Recognition of a strand and loop on an IPExxxVDY family protein

A site that offers bare peptide backbone beside nonpolar side chains poses a double problem: a partner must replace the hydrogen bonds that water made while fitting the greasy surface next door. An IPExxxVDY family protein from Bacteroidota presented such a site to an antibody Fv.

Target: MSKIVLSLEEDYDFVLIGISCHTKDYRLCWELNKILAVDLIRAENLEISKKNIVSSFSFYEFIDDANYIEYYLISNRGNSGYLVPEQKTMDFFLMIKGNISDNHTKNCIAKINSLSLVLTSFNVNPNQLKSKQNLLF

Starting Fv: VH: EVTLKESGPALVKPTQTLTLTCTFSGFSLSDDNDQVGWIRQPPGKALEWLANIYVGNYKSYNPSLKNRLTISKDTSKNQVVLTMTNMDPVDTATYYCARKDNGGRIVWGQGTMVTVSS VL: DIQMTQSPSSLSASVGDRVTITCLASEDINFLLAWYQQKPGKAPKLLIYAADILASGVPSRFSGSGSGTDYTLTISSLQPEDFATYYCQQSFSLTRTFGGGTKVEIK

This is the structural model for those sequences.
């Protein structure tokens, strides 16, 4: 018997930036806060439950009420696997929710790539990810 | 003012190992700052990236040369060192080091010419 | 490796001319492209990063554009000091690659 589930087909209206960075989450958070002029603060870990296995990922957030923008920094590696396994070369994701322009997004990525601890970073289209439902929180 | 200076032998014989040193002035190199890379340019030819060393001591190498290259950081001497084994006349080039700071500014050294011949 | 094809390989132009140099990447590099200027006997100098962001201290006559695989450097009014070779470089891949260079000669 199948369950009737009302599926939200499209709520991936956010910017997702993959960051390759071989350092600790708190070090990257500190650098991002400086160059983006934001205040990401450690929050409770993001937990994903599948088949009674709970995976836990470090999670930082900043809600910019003045500009109506939300920022989230999330580790891709957790205690029981990856948040987005198809993107194993990305160590972290920066998610930006809100009404931001393409130019703002390009400028954010350029700033992140200027950091000496960042190997590379680029925009990831969340609609092309097999694991995209893990990014709905 | 931040400056970089490459140093090493001007002449190397085929099969020998080349060791180049990039010495920094105007700031203190640490394990927690700055991305440093090596780039070479054969006479009259295009730039070729060789290696980078990043914050956290992560290293990346040009895949075509990775078995010949080693990059390391010596913060006590304010230096980054590149070693390239099994030199060949085709490796004759000007070798540059370059530094990218956390603000994205890039500074290059003057370069050092290395000739590989018998 | 991501191959970067620059064109033209050389050009001659007069002071005041508008000069356009192109760089084609073998795959989408997501605007992660830089332009360098290199004068004879000197190290390269960064002009533009992230395809269209002017580096500090670079004259406004230099501009960049492009997306995906196709990128352009424009010099709006060529000056005598712009005699140089210009290189593009992608940083999308950990394996950085440069274009073959474009030599700009002043008539």
């Amino acid at each position: 018997m199948s369950k009737i589930v009302l599926s939200l087909e499209e709520d991936y209206d956010f910017v997702l930036i993959g960051i390759s960075c071989h350092t600790k989450d708190y070090r990257l958070c500190w650098e991002l806060n400086k160059i983006l002029a934001v205040d990401l603060i450690r929050a409770e870990n993001l937990e994903i439950s599948k088949k009674n296995i709970v995976s836990s990922f470090s999670f930082y957030e900043f809600i910019d009420d003045a500009n109506y923008i939300e920022y989230y920094l999330i580790s891709n590696r957790g205690n029981s696997g990856y948040l987005v396994p198809e993107q194993k070369t990305m160590d972290f994701f920066l998610m930006i929710k809100g009404n931001i322009s393409d130019n703002h997004t390009k400028n954010c990525i350029a700033k992140i790539n200027s950091l000496s601890l960042v190997l590379t970073s680029f925009n990831v289209n969340p609609n092309q990810l097999k694991s995209k439902q893990n990014l709905l929180f | 003012e931040v400056t970089l200076k490459e140093s090493g032998p001007a002449l190397v014989k085929p099969t020998q190992t080349l060791t180049l040193t990039c010495t920094f002035s105007g700031f203190s190199l640490s394990d927690d700052n700055d991305q440093v890379g090596w780039i070479r340019q054969p006479p009259g030819k295009a730039l070729e990236w060789l290696a980078n060393i990043y914050v956290g001591n992560y290293k990346s190498y040009n895949p075509s040369l990775k078995n010949r290259l080693t990059i390391s950081k010596d913060t006590s001497k304010n230096q980054v060192v590149l070693t390239m084994t099994n030199m060949d006349p085709v490796d004759t080039a000007t070798y540059y080091c370059a530094r990218k700071d956390n603000g994205g500014r890039i500074v290059w050294g003057q370069g050092t010419m290395v000739t590989v011949s018998s | 490796d991501i191959q970067m094809t620059q064109s033209p390989s050389s050009l001659s132009a007069s002071v005041g001319d508008r000069v356009t140099i192109t760089c084609l990447a073998s795959e989408d590099i997501n605007f992660l492209l830089a332009w360098y200027q290199q004068k004879p006997g000197k190290a390269p100098k960064l002009l533009i990063y992230a395809a269209d962001i002017l580096a500090s201290g670079v004259p406004s006559r230099f501009s960049g554009s492009g997306s995906g695989t196709d990128y352009t450097l424009t010099i709006s009014s060529l000056q005598p000091e712009d005699f140089a070779t210009y290189y593009c470089q992608q940083s999308f891949s950990l394996t950085r690659t440069f274009g073959g260079g474009t030599k700009v000669e002043i008539k």

Every structure and every change in binding was computed, and none was measured. Antibody residues are marked HC (heavy chain) or LC (light chain) and numbered sequentially along each chain; unmarked residues belong to the target.

In the starting model, the heavy chain met the loop around Ser116, and the light chain lay along the strand from Leu119 to Asn123 and the helix bearing Lys106.

1. The first design made the swap HC Asn102→Ile. The asparagine, in CDR-H3, had hydrogen-bonded to Glu31 and to both the side chain and backbone of Ser116. The variant was predicted to bind worse than the starting Fv, which was retained. No reliable pose emerged, but isoleucine has no amide and probably left those polar partners unsatisfied.

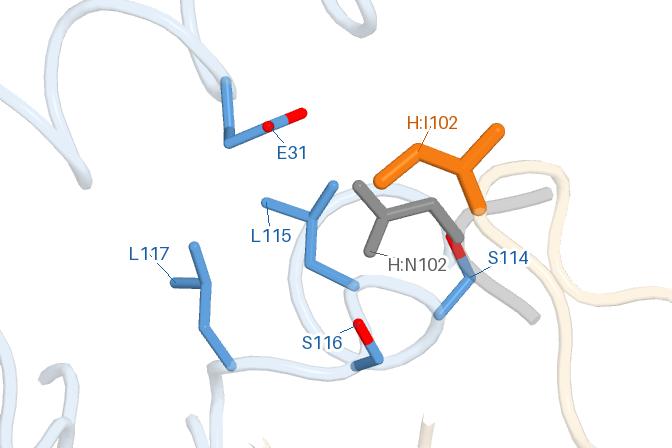
HC Asn102→Ile near Glu31 and Ser116, with the old side chain gray, the new one orange and target residues blue. Only one of the repeated predictions is pictured each time, with dashes for its possible hydrogen bonds; the text follows the consensus of the predictions, so the two can differ.

2. This design paired HC Asp101→Glu with LC Phe92→Lys. The CDR-H3 aspartate had grazed Ser114 and Ser116; the CDR-L3 phenylalanine had rested on Phe122 and hydrogen-bonded through its backbone to Thr120. Predicted binding was sharply up, and both swaps were carried forward. The new residues kept the same contacts, while HC Gly103 and HC Gly104 gained backbone-to-backbone hydrogen bonds with Ser114. A better-seated CDR-H3 may explain the gain, though neither swap could be credited alone.

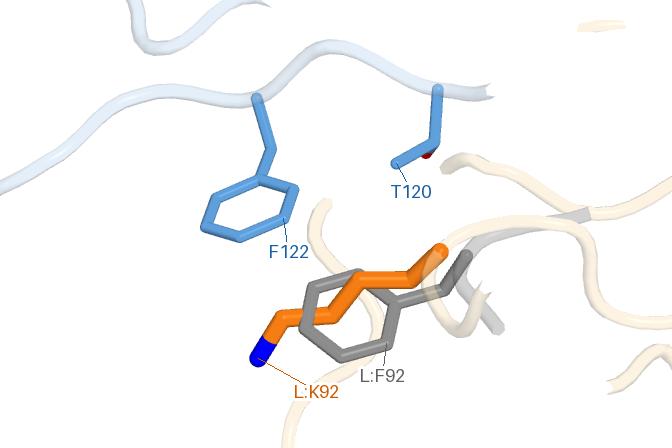
LC Phe92→Lys beside Thr120 and Phe122.

3. HC Tyr54→Met replaced a CDR-H2 ring that lay against Leu119. The prediction flagged it as probably indistinguishable from the best design so far, and it was not kept. Methionine still covered Leu119, suggesting that a flexible nonpolar chain could stand in for the ring. Elsewhere, HC Lys100 gained hydrogen bonds to the backbone of Leu115 and Val118, while HC Asp32 lost a salt bridge to Arg27.

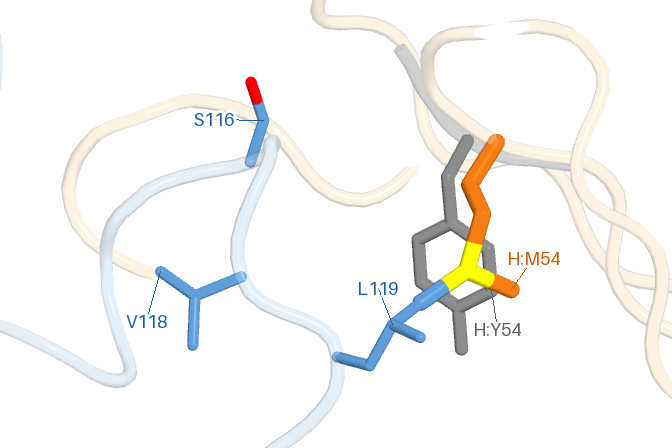
HC Tyr54→Met with Ser116, Val118 and Leu119.

4. HC Lys100→Thr altered a CDR-H3 residue that hydrogen-bonded to the Asn113 backbone and leaned on Ser114. After the swap, predicted affinity was far lower, so lysine stayed. The variant could not be placed with confidence. Threonine was probably too short to reach the carbonyl that the lysine's amine had found near the helix end.

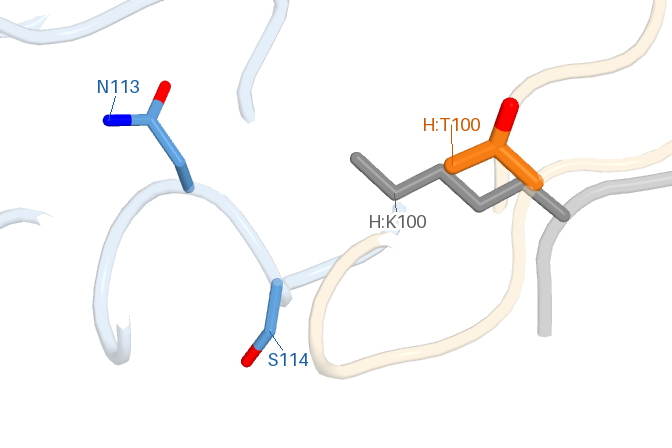
HC Lys100→Thr, laid onto the earlier design's pose, with Asn113 and Ser114.

5. HC Val55→Thr came with HC Gly104→Ile. The CDR-H2 valine had touched Thr23 and Leu117, and the glycine had bonded to Ser114, backbone to backbone. If tested, this design would be expected to come out level with the best so far; neither swap was adopted. Threonine, similar in shape to valine, held Leu117 but not Thr23, and isoleucine only brushed Ser114. The contacts did not explain why these losses cost so little.

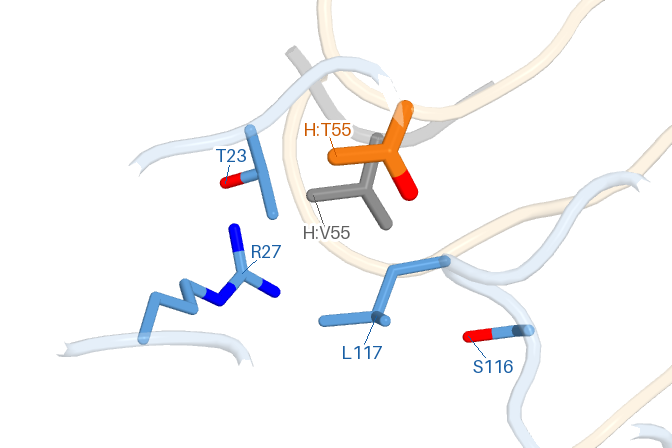
HC Val55→Thr with Thr23, Arg27, Ser116 and Leu117.

6. HC Tyr54→Arg and HC Val55→Ala changed neighbors that had covered Leu119 and, in the valine's case, Thr23 and Leu117. The variant was predicted to bind far worse and was dropped. It gave no dependable pose. Placing a charge by one leucine while withdrawing carbon from the other plausibly spoiled the nonpolar patch, although either swap might have dominated.

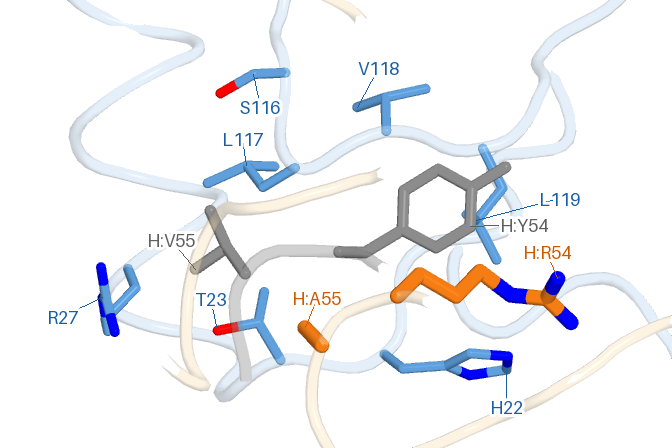
HC Tyr54→Arg and HC Val55→Ala near His22, Thr23, Leu117 and Leu119.

7. LC Lys92→Gln replaced the lysine that lay on Phe122 and bonded through its backbone to Thr120. The computed call was that binding was steeply down, and lysine remained. The new contacts could not be assigned reliably. Glutamine may have offered Phe122 less nonpolar surface than either lysine or the original phenylalanine, but that scarcely explained so large a loss.

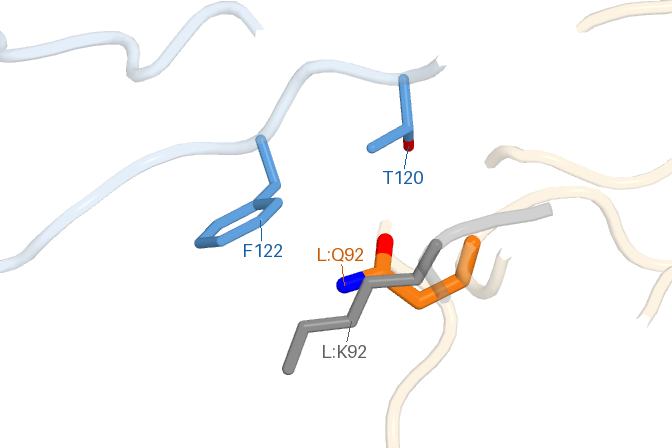
LC Lys92→Gln beside Thr120 and Phe122.

8. LC Ala50→Glu changed a CDR-L2 residue in slight contact with Lys106 and Ala110. It was flagged in the calculation as probably far looser than the best design so far and was discarded. No trustworthy pose was found. Despite the nearby positive charge of Lys106, there was perhaps too little room against the helix for a larger side chain and the water its carboxylate needs.

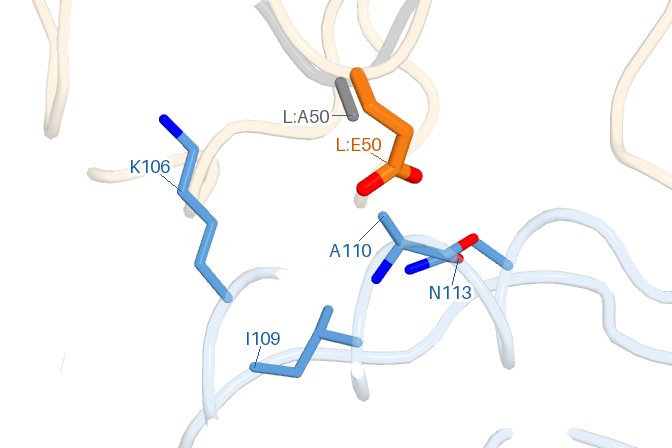
LC Ala50→Glu, laid onto the earlier design's pose, with Lys106, Ile109, Ala110 and Asn113.

9. HC Asn102→Thr was combined with HC Gly103→Leu. The asparagine had bonded to Glu31 and the Ser116 backbone while touching Leu115; the glycine had bonded to the Ser114 backbone. After these swaps, modelled affinity was lower, and neither was kept. Threonine merely skimmed Ser114 and Ser116, leucine skimmed Ile35 and Ser114, and HC Gly104 also lost its bond to Ser114. Together with design 1, this suggested that the loop depended on the amide, though losing glycine's flexibility may also have mattered.

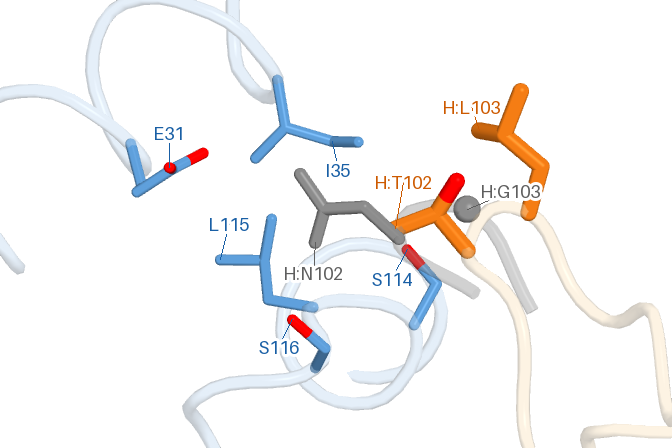
HC Asn102→Thr and HC Gly103→Leu with Glu31, Ile35 and Ser114 to Ser116.

10. HC Asp32→Gln accompanied HC Tyr58→Ser. The CDR-H1 aspartate had formed a salt bridge with Arg27, and the CDR-H2 tyrosine had pressed against His22 and Leu119. In a test, the pair would be expected to fall far behind the best design so far, and it was set aside. Its placement on the target was uncertain. Loss of the charge pair, the ring's broad surface or both could have been responsible.

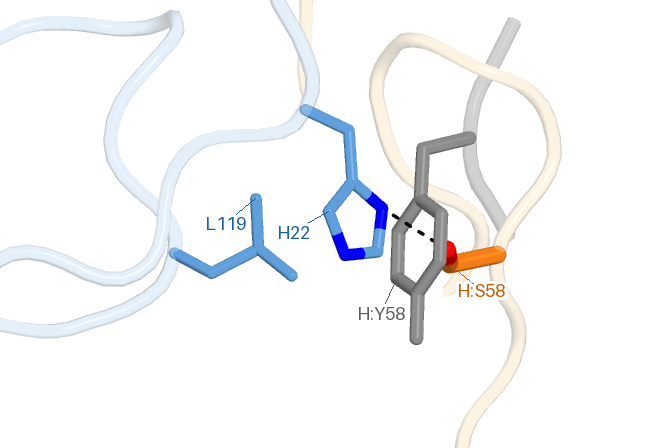
HC Tyr58→Ser beside His22 and Leu119.

11. HC Gly56→Glu and HC Tyr58→Phe both fell in CDR-H2, where the glycine had just reached His22 and the tyrosine had covered His22 and Leu119. The variant was predicted to bind better and became the best design so far. Phenylalanine preserved the ring contacts, glutamate lightly touched His22 and Thr23, and LC Leu94 lost contact with Thr120. The hydroxyl thus seemed dispensable, but the contacts did not reveal which swap helped.

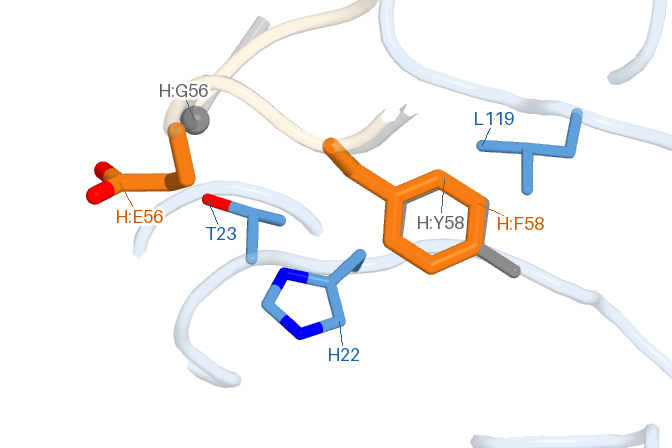
HC Gly56→Glu and HC Tyr58→Phe with His22, Thr23 and Leu119.

12. LC Asn30→Gln lengthened a CDR-L1 amide that touched Phe122 and hydrogen-bonded to the Asn123 backbone. Predicted binding was up, and the swap was carried forward. Glutamine kept the hydrogen bond and rested on Asn123 instead of Phe122, while LC Leu32 lost contact with Asn113. The extra methylene may have let the amide meet the strand with less strain.

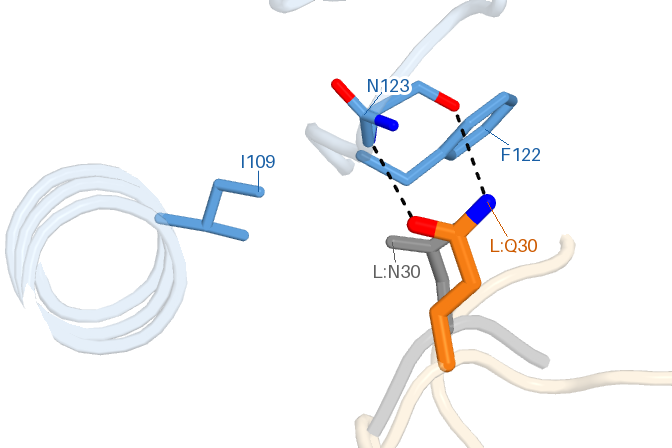
LC Asn30→Gln with Ile109, Phe122 and Asn123.

13. HC Asn33→Ser was paired with HC Phe58→Ile. The CDR-H1 asparagine had bonded through its backbone to Ser116, and the ring had lain on His22 and Leu119. The prediction marked the pair as probably looser than the best design so far, and it was not kept. Both new residues retained those contacts. A branched chain may have fitted less closely than a flat ring, although an effect of the serine could not be excluded.

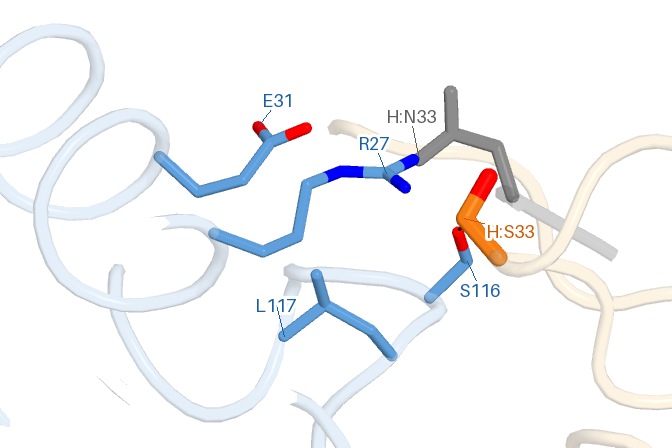
HC Asn33→Ser with Arg27, Glu31, Ser116 and Leu117.

14. LC Phe31→Tyr added a hydroxyl to the CDR-L1 ring resting on Lys106 and Ile109. After the swap, predicted affinity was about the same, and phenylalanine stayed. Tyrosine touched Lys106 but no longer Ile109, while LC Gln30 gained contact with Phe122, perhaps an even exchange.

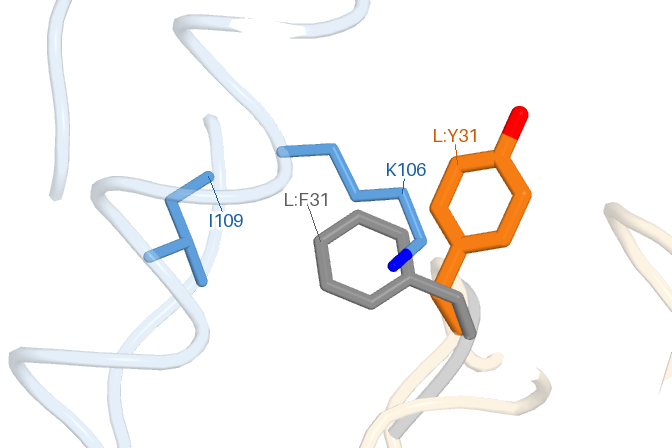
LC Phe31→Tyr beside Lys106 and Ile109.

Design 12 was the best overall and was predicted to bind far better than the starting Fv. It carried HC Gly56→Glu, HC Tyr58→Phe, HC Asp101→Glu, LC Asn30→Gln and LC Phe92→Lys.

Final Fv: VH: EVTLKESGPALVKPTQTLTLTCTFSGFSLSDDNDQVGWIRQPPGKALEWLANIYVENFKSYNPSLKNRLTISKDTSKNQVVLTMTNMDPVDTATYYCARKENGGRIVWGQGTMVTVSS VL: DIQMTQSPSSLSASVGDRVTITCLASEDIQFLLAWYQQKPGKAPKLLIYAADILASGVPSRFSGSGSGTDYTLTISSLQPEDFATYYCQQSKSLTRTFGGGTKVEIK

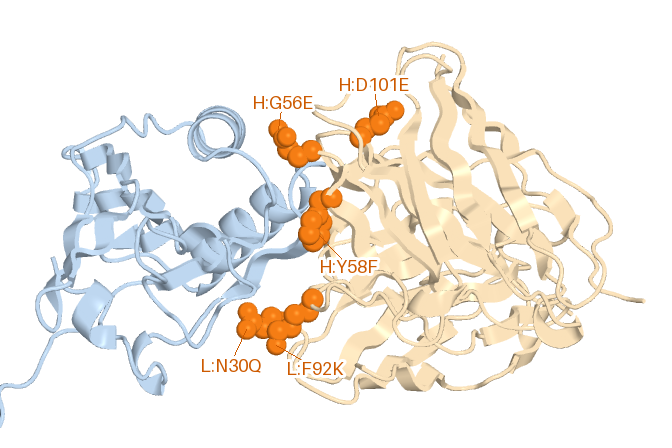
The whole final complex, with the target pale blue, the Fv pale orange and side chains that differ from the start as orange spheres.

The predictions favored a binder that satisfied the target's backbone with polar groups of the right reach: HC Lys100 at Asn113, HC Asn102 at Ser116 and the Glu31 side chain, the HC Gly103 backbone at Ser114, and LC Gln30 at Asn123. They favored nonpolar cover for Leu117, Leu119 and His22, with tyrosine or methionine at HC 54, a valine-sized residue at HC 55 and probably an aromatic ring at HC 58, best as phenylalanine alongside HC Glu56. LC Lys92 on Phe122, introduced with HC Glu101, was also preferred, and either phenylalanine or tyrosine served at LC 31. Salt bridges from HC Asp32 to Arg27 and LC Asp52 to Lys106 flanked the site, though neither was examined alone. The predictions argued against β-branched residues at HC 100 or HC 102, glutamine at LC 92, glutamate at LC 50, and arginine with alanine at HC 54 and HC 55.